TsaE, a bacterial tRNA threonylcarbamoyladenosine biosynthesis protein, poses a mixed chemical problem: at this site, a glycine-rich loop with exposed backbone lies among aromatic side chains and charged groups. A binder has to cover the nonpolar surface without leaving buried polar groups short of partners. Here that task falls to a helical minibinder of 73 residues. All structures are modeled, so read every binding effect as a prediction rather than a measurement.

Target sequence: MGRQSASGDRKAVKRFIADEKETRALGAEFGVQLKVGDVVFLYGDLGAGKTTFVRGLLDGLGWEGAVRSPTFTLIQTYDTEPPILHTDLYRVRSWEGLGLEDYMDDHVMLLEWPDRAAGLVPEEEAWQVRIDFAETGRNVEIVRPLRSKSA

Starting binder: SNMTKEELMDRLKELYFRIIDYFDNGGSVEAKREAIAAALEVARELAREKGMPLLYASMKEELGLLEEEIEAQ

In silico complex, binder last:
């Protein structure tokens, strides 16, 4: 049991995920913890499993419609409970022109490529989900926000 | 292929961004589909031969969303 990296009070959950089904299940498990106003920074390289994780999250919230890539439209919303906004910031120079502020009080925000989210929220006030390749599967780390006033 | 894991990952990323560029800049349906097929072949090689067993499934799901965009046109 490691005690390294204790610079913050944030609790981390670490999981090894062996397949697609487990990736979806973890997404669903994570999604039911979310409430309006939460921001999620979703990290992972191409092919690491971000899309599978997001589909699992939406499935767990009861979404039965199409899941669309936010890469072209920049913003996809899902009328779940809580409502979800899914955005990919890779292709934008700044998030500030996208109107994300209009959704913050009514949605959970899932942001891919959060390096471009500077100024949207302090990093420590967001969930951090990291999905990395492992030799036989994926390693997923989920870190809770330090400040959750709406809870 | 004689390419290393790192070289194949770089190739996959290049193909992925080429696909996105075709969508942004009016690439033909044929060009989009060829690039998607090429990306899936690279992902398959990474999964089978370079120790990344879930990569193909992940890329198939992600690129499948892009194929649906083609079909919607």
């Amino acid at each position: 049991m490691g005690r390294q990296s204790a610079s913050g009070d944030r609790k981390a959950v670490k999981r090894f995920i062996a397949d697609e089904k487990e990736t979806r299940a973890l997404g669903a498990e994570f999604g039911v913890q979310l409430k309006v106003g939460d921001v999620v920074f979703l990290y992972g390289d191409l092919g690491a499993g971000k899309t599978t994780f997001v589909r699992g999250l939406l499935d767990g919230l009861g979404w039965e419609g199409a899941v669309r890539s936010p890469t072209f439209t920049l913003i996809q919303t899902y009328d779940t409970e809580p409502p979800i906004l899914h955005t990919d910031l890779y292709r934008v120079r700044s998030w500030e022109g996208l109107g994300l502020e209009d959704y913050m009080d009514d949605h959970v925000m899932l942001l891919e490529w959060p390096d471009r989210a500077a100024g949207l929220v302090p990093e420590e006030e967001a969930w951090q989900v990291r999905i990395d390749f492992a030799e036989t599967g994926r390693n997923v780390e989920i870190v809770r926000p330090l400040r959750s006033k709406s809870a | 292929s004689n390419m290393t894991k790192e070289e194949l990952m770089d190739r996959l990323k290049e193909l992925y961004f080429r696909i996105i560029d075709y969508f942004d800049n009016g690439g033909s349906v044929e060009a989009k589909r060829e690039a998607i097929a090429a990306a899936l072949e690279v992902a398959r090689e990474l999964a089978r031969e370079k120790g990344m067993p879930l990569l193909y499934a992940s890329m198939k799901e992600e690129l499948g969303l892009l194929e649906e965009e083609i079909e919607a046109q």

The starting binder meets the target with helix 1, helix 3 and the loop leading into helix 3. Every swap is in the binder, and each trial is built on and compared with the current lead, the best design so far.

## Trial 1

Swaps Y16->H, F17->I, L65->A and L66->F; predicted standing against the starting design: the variant underperforms it. H16 still rests on target L46, but the smaller I17 and A65 only graze target Y90 and S69. F66 sits on target T71 instead of F72. Binder L12 loses target L46, and I20 trades target T71 and F72 for Y90. The lost packing probably outweighs a new hydrogen bond from E62 to the target G47 backbone.

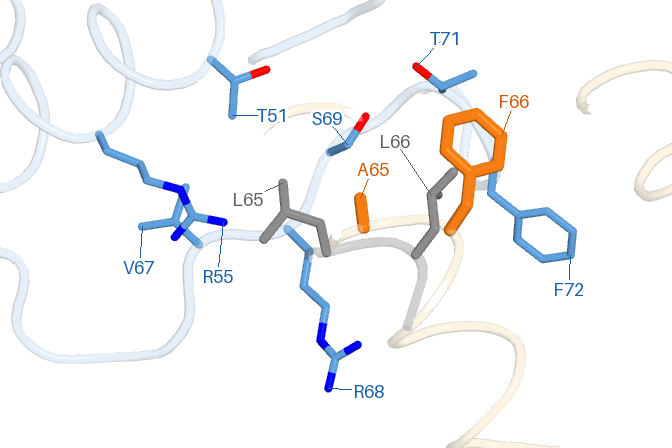
L65->A and L66->F, with old side chains in gray, new ones in orange, and target residues including S69, T71 and F72 in blue. These views use one predicted model apiece and draw its polar contacts as dashes; only those that persist from model to model count as bonds in the text.

## Trial 2

Here's the deal with the L12->W, L54->T, M59->N and E62->S variant: it is predicted to bind far worse. In the current lead, L12 and M59 cover target L46, while L54 lies against target D19, G137 and R138. The variant cannot be placed reliably, so crowding by tryptophan and loss of nonpolar cover are only possible causes.

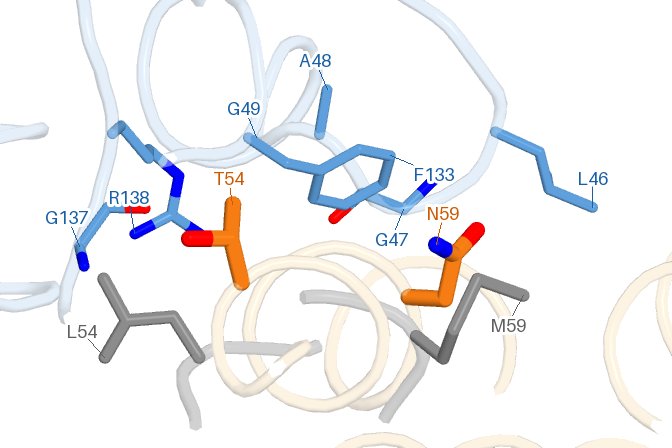
L54->T and M59->N, laid onto the earlier design's pose near target L46, G47 and R138.

## Trial 3

The binder is modified through L12->F and E62->L, and its predicted affinity falls sharply. E62 originally just brushes target L46, G47 and T51. No dependable complex emerges; leucine may suit that partly polar spot poorly, or phenylalanine may be too bulky beside target L46.

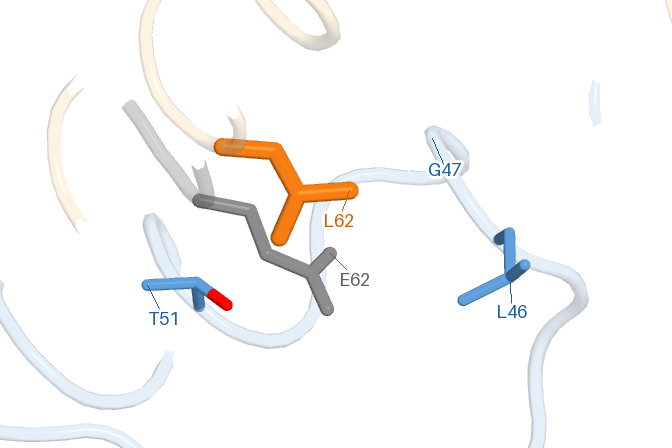
E62->L beside target L46, G47 and T51.

## Trial 4

Swaps I20->Q and E62->D; predicted standing against the current lead: far below it. I20 provides nonpolar contact with target T71, F72 and R91, which polar glutamine might not reproduce, while aspartate shortens the acid at binder position 62. The variant's placement is too uncertain to separate these effects.

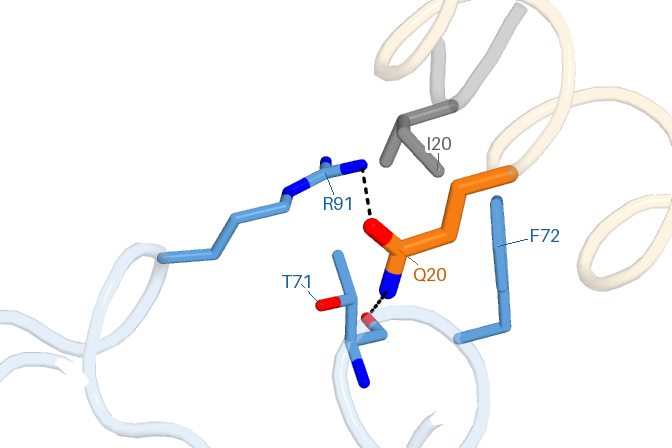
I20->Q beside target T71, F72 and R91.

## Trial 5

As for the S58->Y variant, it is predicted to bind better. The serine on helix 3 hydrogen-bonds to target R138 and the G47 backbone. Tyrosine gives up those bonds but lies along target G47, A48 and G49, reaches E20, T52 and R138, and hydrogen-bonds to T23. The ring probably fills space that serine leaves open, its flat face suiting a loop with so little side chain.

Binder P53 also gains a backbone hydrogen bond to target R138, although I20 and A57 lose their respective contacts with target F72 and E20. This variant becomes the current lead.

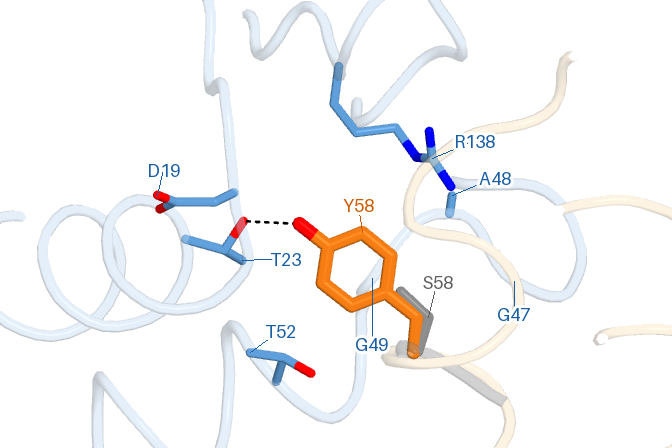
S58->Y among target T23, G47, A48, G49 and R138.

## Trial 6

With M52->H, L55->M, E62->T and E68->L, the binder's computed affinity rises. H52 still meets target F133, and M55 still meets target G47 and F133. T62 turns a glancing contact with target T51 into a hydrogen bond, whereas L68 has no lasting partner. Binder M9 and I20 gain packing against target F133 and F72, respectively. The new hydrogen bond may contribute, but no swap is isolated here. All four are carried forward.

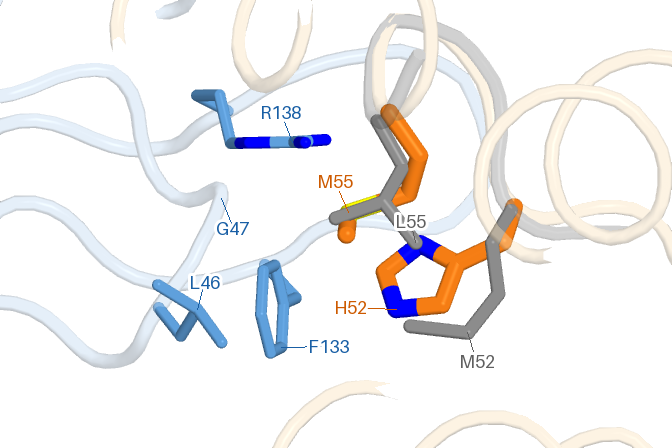
L55->M and M52->H near target G47 and F133.

## Trial 7

Swaps M55->A and E69->S; expected standing against the current lead: much weaker. M55 covers target G47 and F133, and E69 forms a salt bridge with target R68. Both replacements are probably too short for those roles, though there is no trustworthy bound model to confirm it.

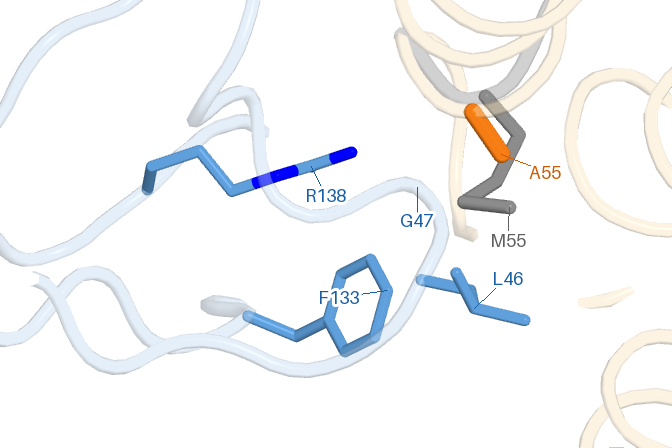
M55->A near target G47 and F133.

## Trial 8

Here's the deal with the H52->M variant: it is expected to bind far worse. This lone swap in the binder's loop removes the histidine lying against target F133 and leaves the binding mode unresolved. Yet methionine meets the same ring in the starting design. The preference for histidine seems to depend on the other swaps now present, and the contacts do not explain it.

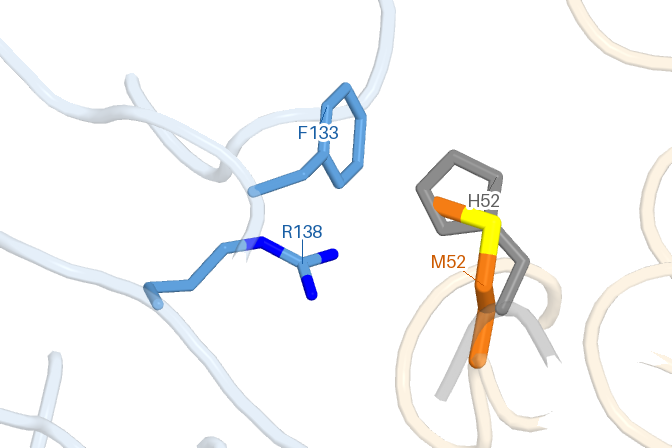
H52->M beside target F133 and R138.

## Trial 9

The binder is modified through L12->I and M59->K, and its modeled affinity drops steeply. Both original residues rest on target L46, with M59 also covering target G47. Burying a lysine charge there could be costly, but the variant has no well-defined placement, and the branched isoleucine may also matter.

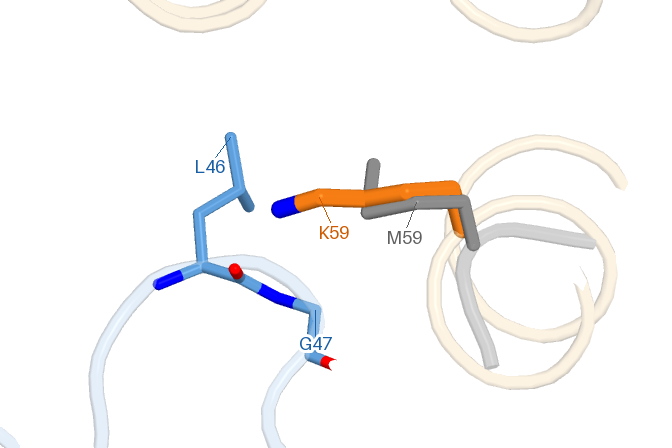
M59->K, laid onto the earlier design's pose beside target L46 and G47.

## Trial 10

Swaps I20->F and Y58->D; predicted standing against the current lead: far behind. F20 keeps target F72 and R91 and adds T71. D58 hydrogen-bonds to target T52 and the G49 backbone, but no longer reaches E20, T23, A48 or R138. Binder P53 and E61 also lose their hydrogen bonds to target R138 and T52. The new polar bonds apparently cannot make up for the ring's broad coverage.

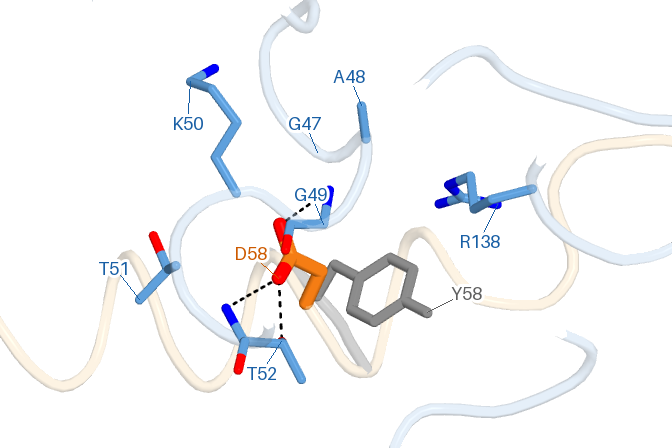
Y58->D near target G47, G49 and T52.

## Trial 11

As for the L54->K, M59->V, E61->F and L66->M variant, it is predicted to bind much worse. It adds a positive charge near target R138, shortens the side chain over target L46, removes salt bridges to target R24 and R55, and alters a contact with target F72. Without a credible complex, no single swap can be blamed.

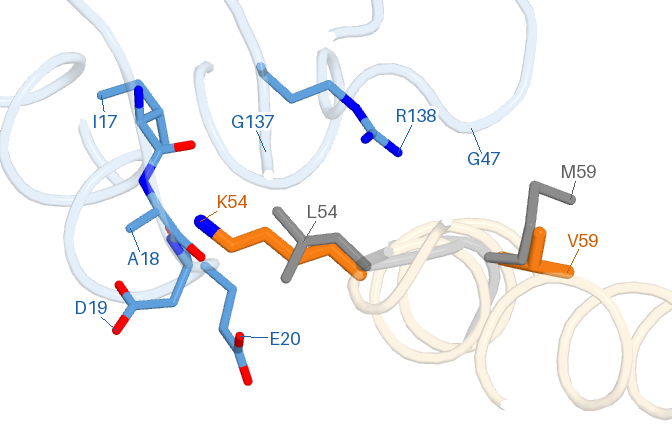
L54->K and M59->V, laid onto the earlier design's pose near target D19, G47 and R138.

## Trial 12

With I20->L, D24->Q, Y58->D and E61->N, the binder's predicted affinity falls. L20 adds contact with target T71 and Y90, and D58 pairs with target R138 but covers less than tyrosine. Q24 loses the salt bridge to target R91. N61 hydrogen-bonds to target E20 and T52 but gives up the bridges to target R24 and R55. Together, the losses seem to exceed the gains.

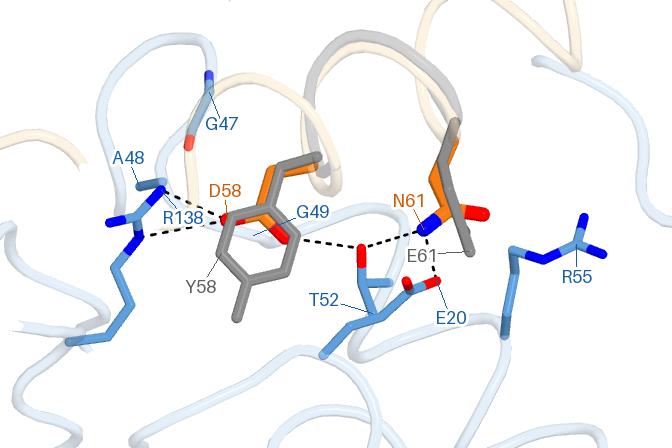
Y58->D and E61->N near target E20, T52, R55 and R138.

## Trial 13

Swaps F17->H and K32->M; predicted standing against the current lead: the variant outperforms it. H17 only skims target Y90, where phenylalanine lay firmly, and position 32 on binder helix 2 has no stable target contact before or after. Elsewhere, binder Y16, F23 and L65 gain contact with target Y90, R91 and V67, respectively, while Y58 loses packing with target T23 but keeps the hydrogen bond. The benefit may therefore be indirect. Both swaps join the current lead.

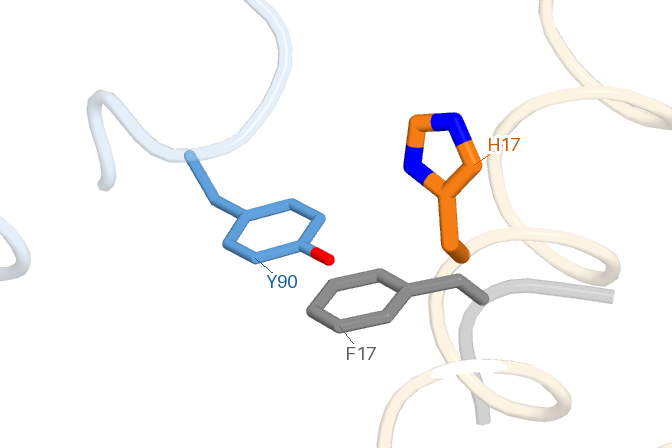
F17->H beside target Y90.

## Trial 14

Here's the deal with the L54->N and Y58->Q variant: its modeled binding is far worse. L54 and Y58 both lean on target R138, and Y58 also spans the glycine-rich loop. Polar amides plausibly cover this region less well, though the variant's position on the target is uncertain.

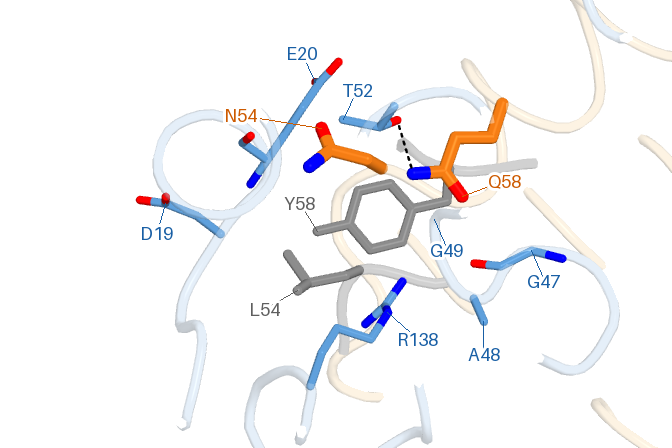
Y58->Q and L54->N near target D19, G47 and R138.

## Trial 15

The binder is modified through Y58->M, L66->R, E69->Y and I70->W, and its expected affinity falls sharply. Besides removing the Y58 ring, the swaps rework the end of helix 3, where L66 and I70 touch target F72 and E69 pairs with target R68. No reliable arrangement emerges to show which change matters most.

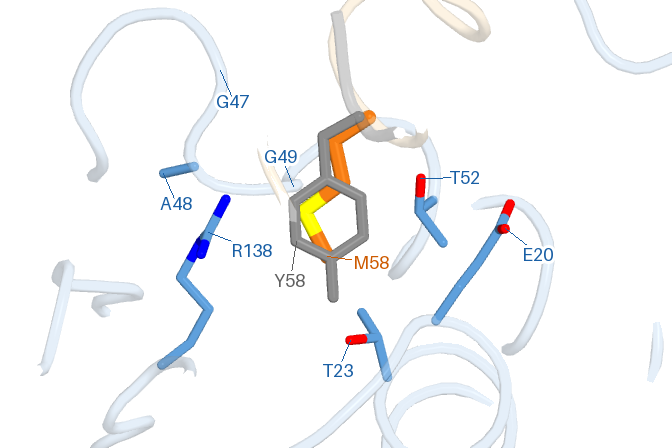
Y58->M near target T23, G47 and T52.

## Trial 16

Swaps Y58->Q and E69->Q; computed standing against the current lead: far below it. Q58 keeps target G47 and G49 and hydrogen-bonds to T52, but loses the T23 bond and the wider packing. Q69 trades the salt bridge with target R68 for a hydrogen bond to the target S69 backbone. Although H17 gains a hydrogen bond to target Y90, the lost ring and charge pair probably count for more.

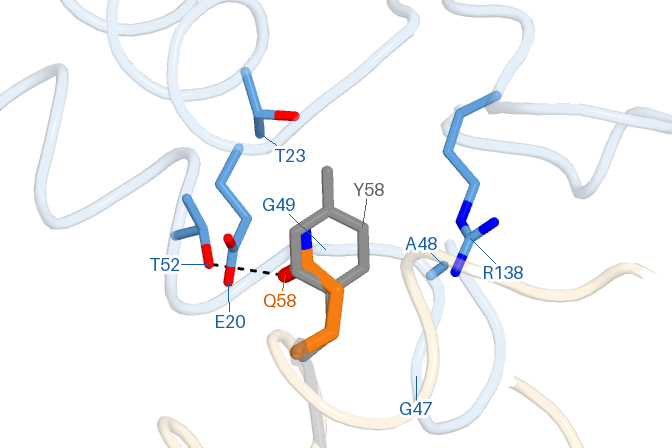
Y58->Q near target T23, G47, G49 and T52.

## Trial 17

As for the E61->K variant, it is predicted to bind about the same. E61 hydrogen-bonds to target T52 and forms a salt bridge with target R55, whereas lysine lies against target E20. With both acidic and basic neighbors, this position may accommodate either charge. The current lead keeps E61.

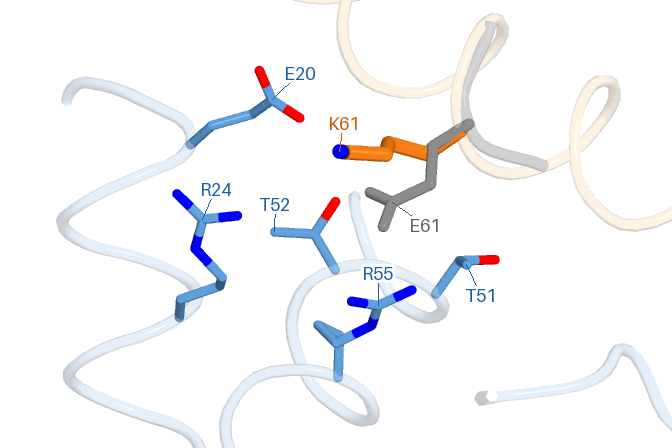
E61->K among target E20, T52 and R55.

## Trial 18

With I20->V, L54->R, L66->E and I70->E, the binder's predicted affinity drops steeply. Acids replace the nonpolar side chains on target F72, arginine arrives near target R138, and valine offers less to target Y90 and R91. Each could hurt, but the bound structure is too doubtful to say.

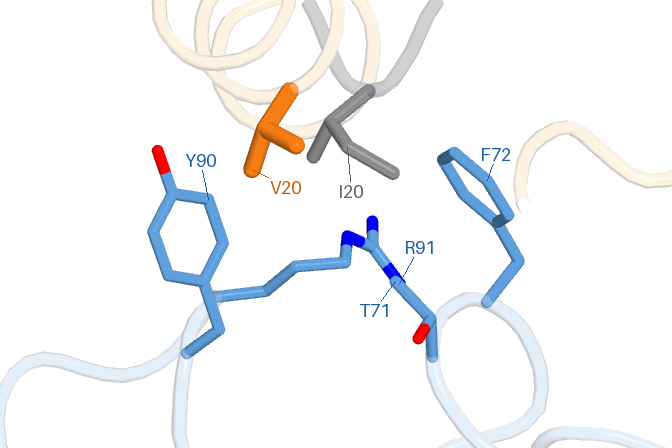
I20->V near target F72, Y90 and R91.

## What this target wants

The best design comes from trial 13 and carries F17->H, K32->M, M52->H, L55->M, S58->Y, E62->T and E68->L. It is predicted to bind far better than the start, with a confidently modeled interface.

Final binder: SNMTKEELMDRLKELYHRIIDYFDNGGSVEAMREAIAAALEVARELAREKGHPLMYAYMKETLGLLELEIEAQ

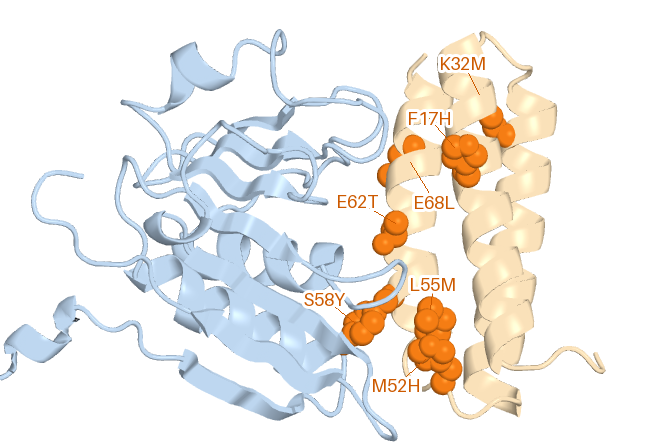
The whole final complex, with the target pale blue, the binder pale orange and side chains that differ from the start as orange spheres.

The predictions most clearly favor tyrosine at binder position 58, lying along the glycine-rich loop and bonding to target T23, and, in this background, histidine at 52 against target F133. Single swaps support both.

The rest is inferred mostly from grouped swaps and contacts. The models favor nonpolar binder side chains at 12 and 59 over target L46, at 54 beside target R138, at 55 on target F133, at 20 against target Y90 and R91, and at 66 and 70 on target F72. They also favor a threonine at 62 for target T51, and acids at 24 and 69 for target R91 and R68. Binder position 61 accepts glutamate or lysine.

The predictions argue against shrinking the nonpolar contacts or making them polar or charged, and against trading the Y58 ring for a smaller polar side chain, even one that forms new hydrogen bonds.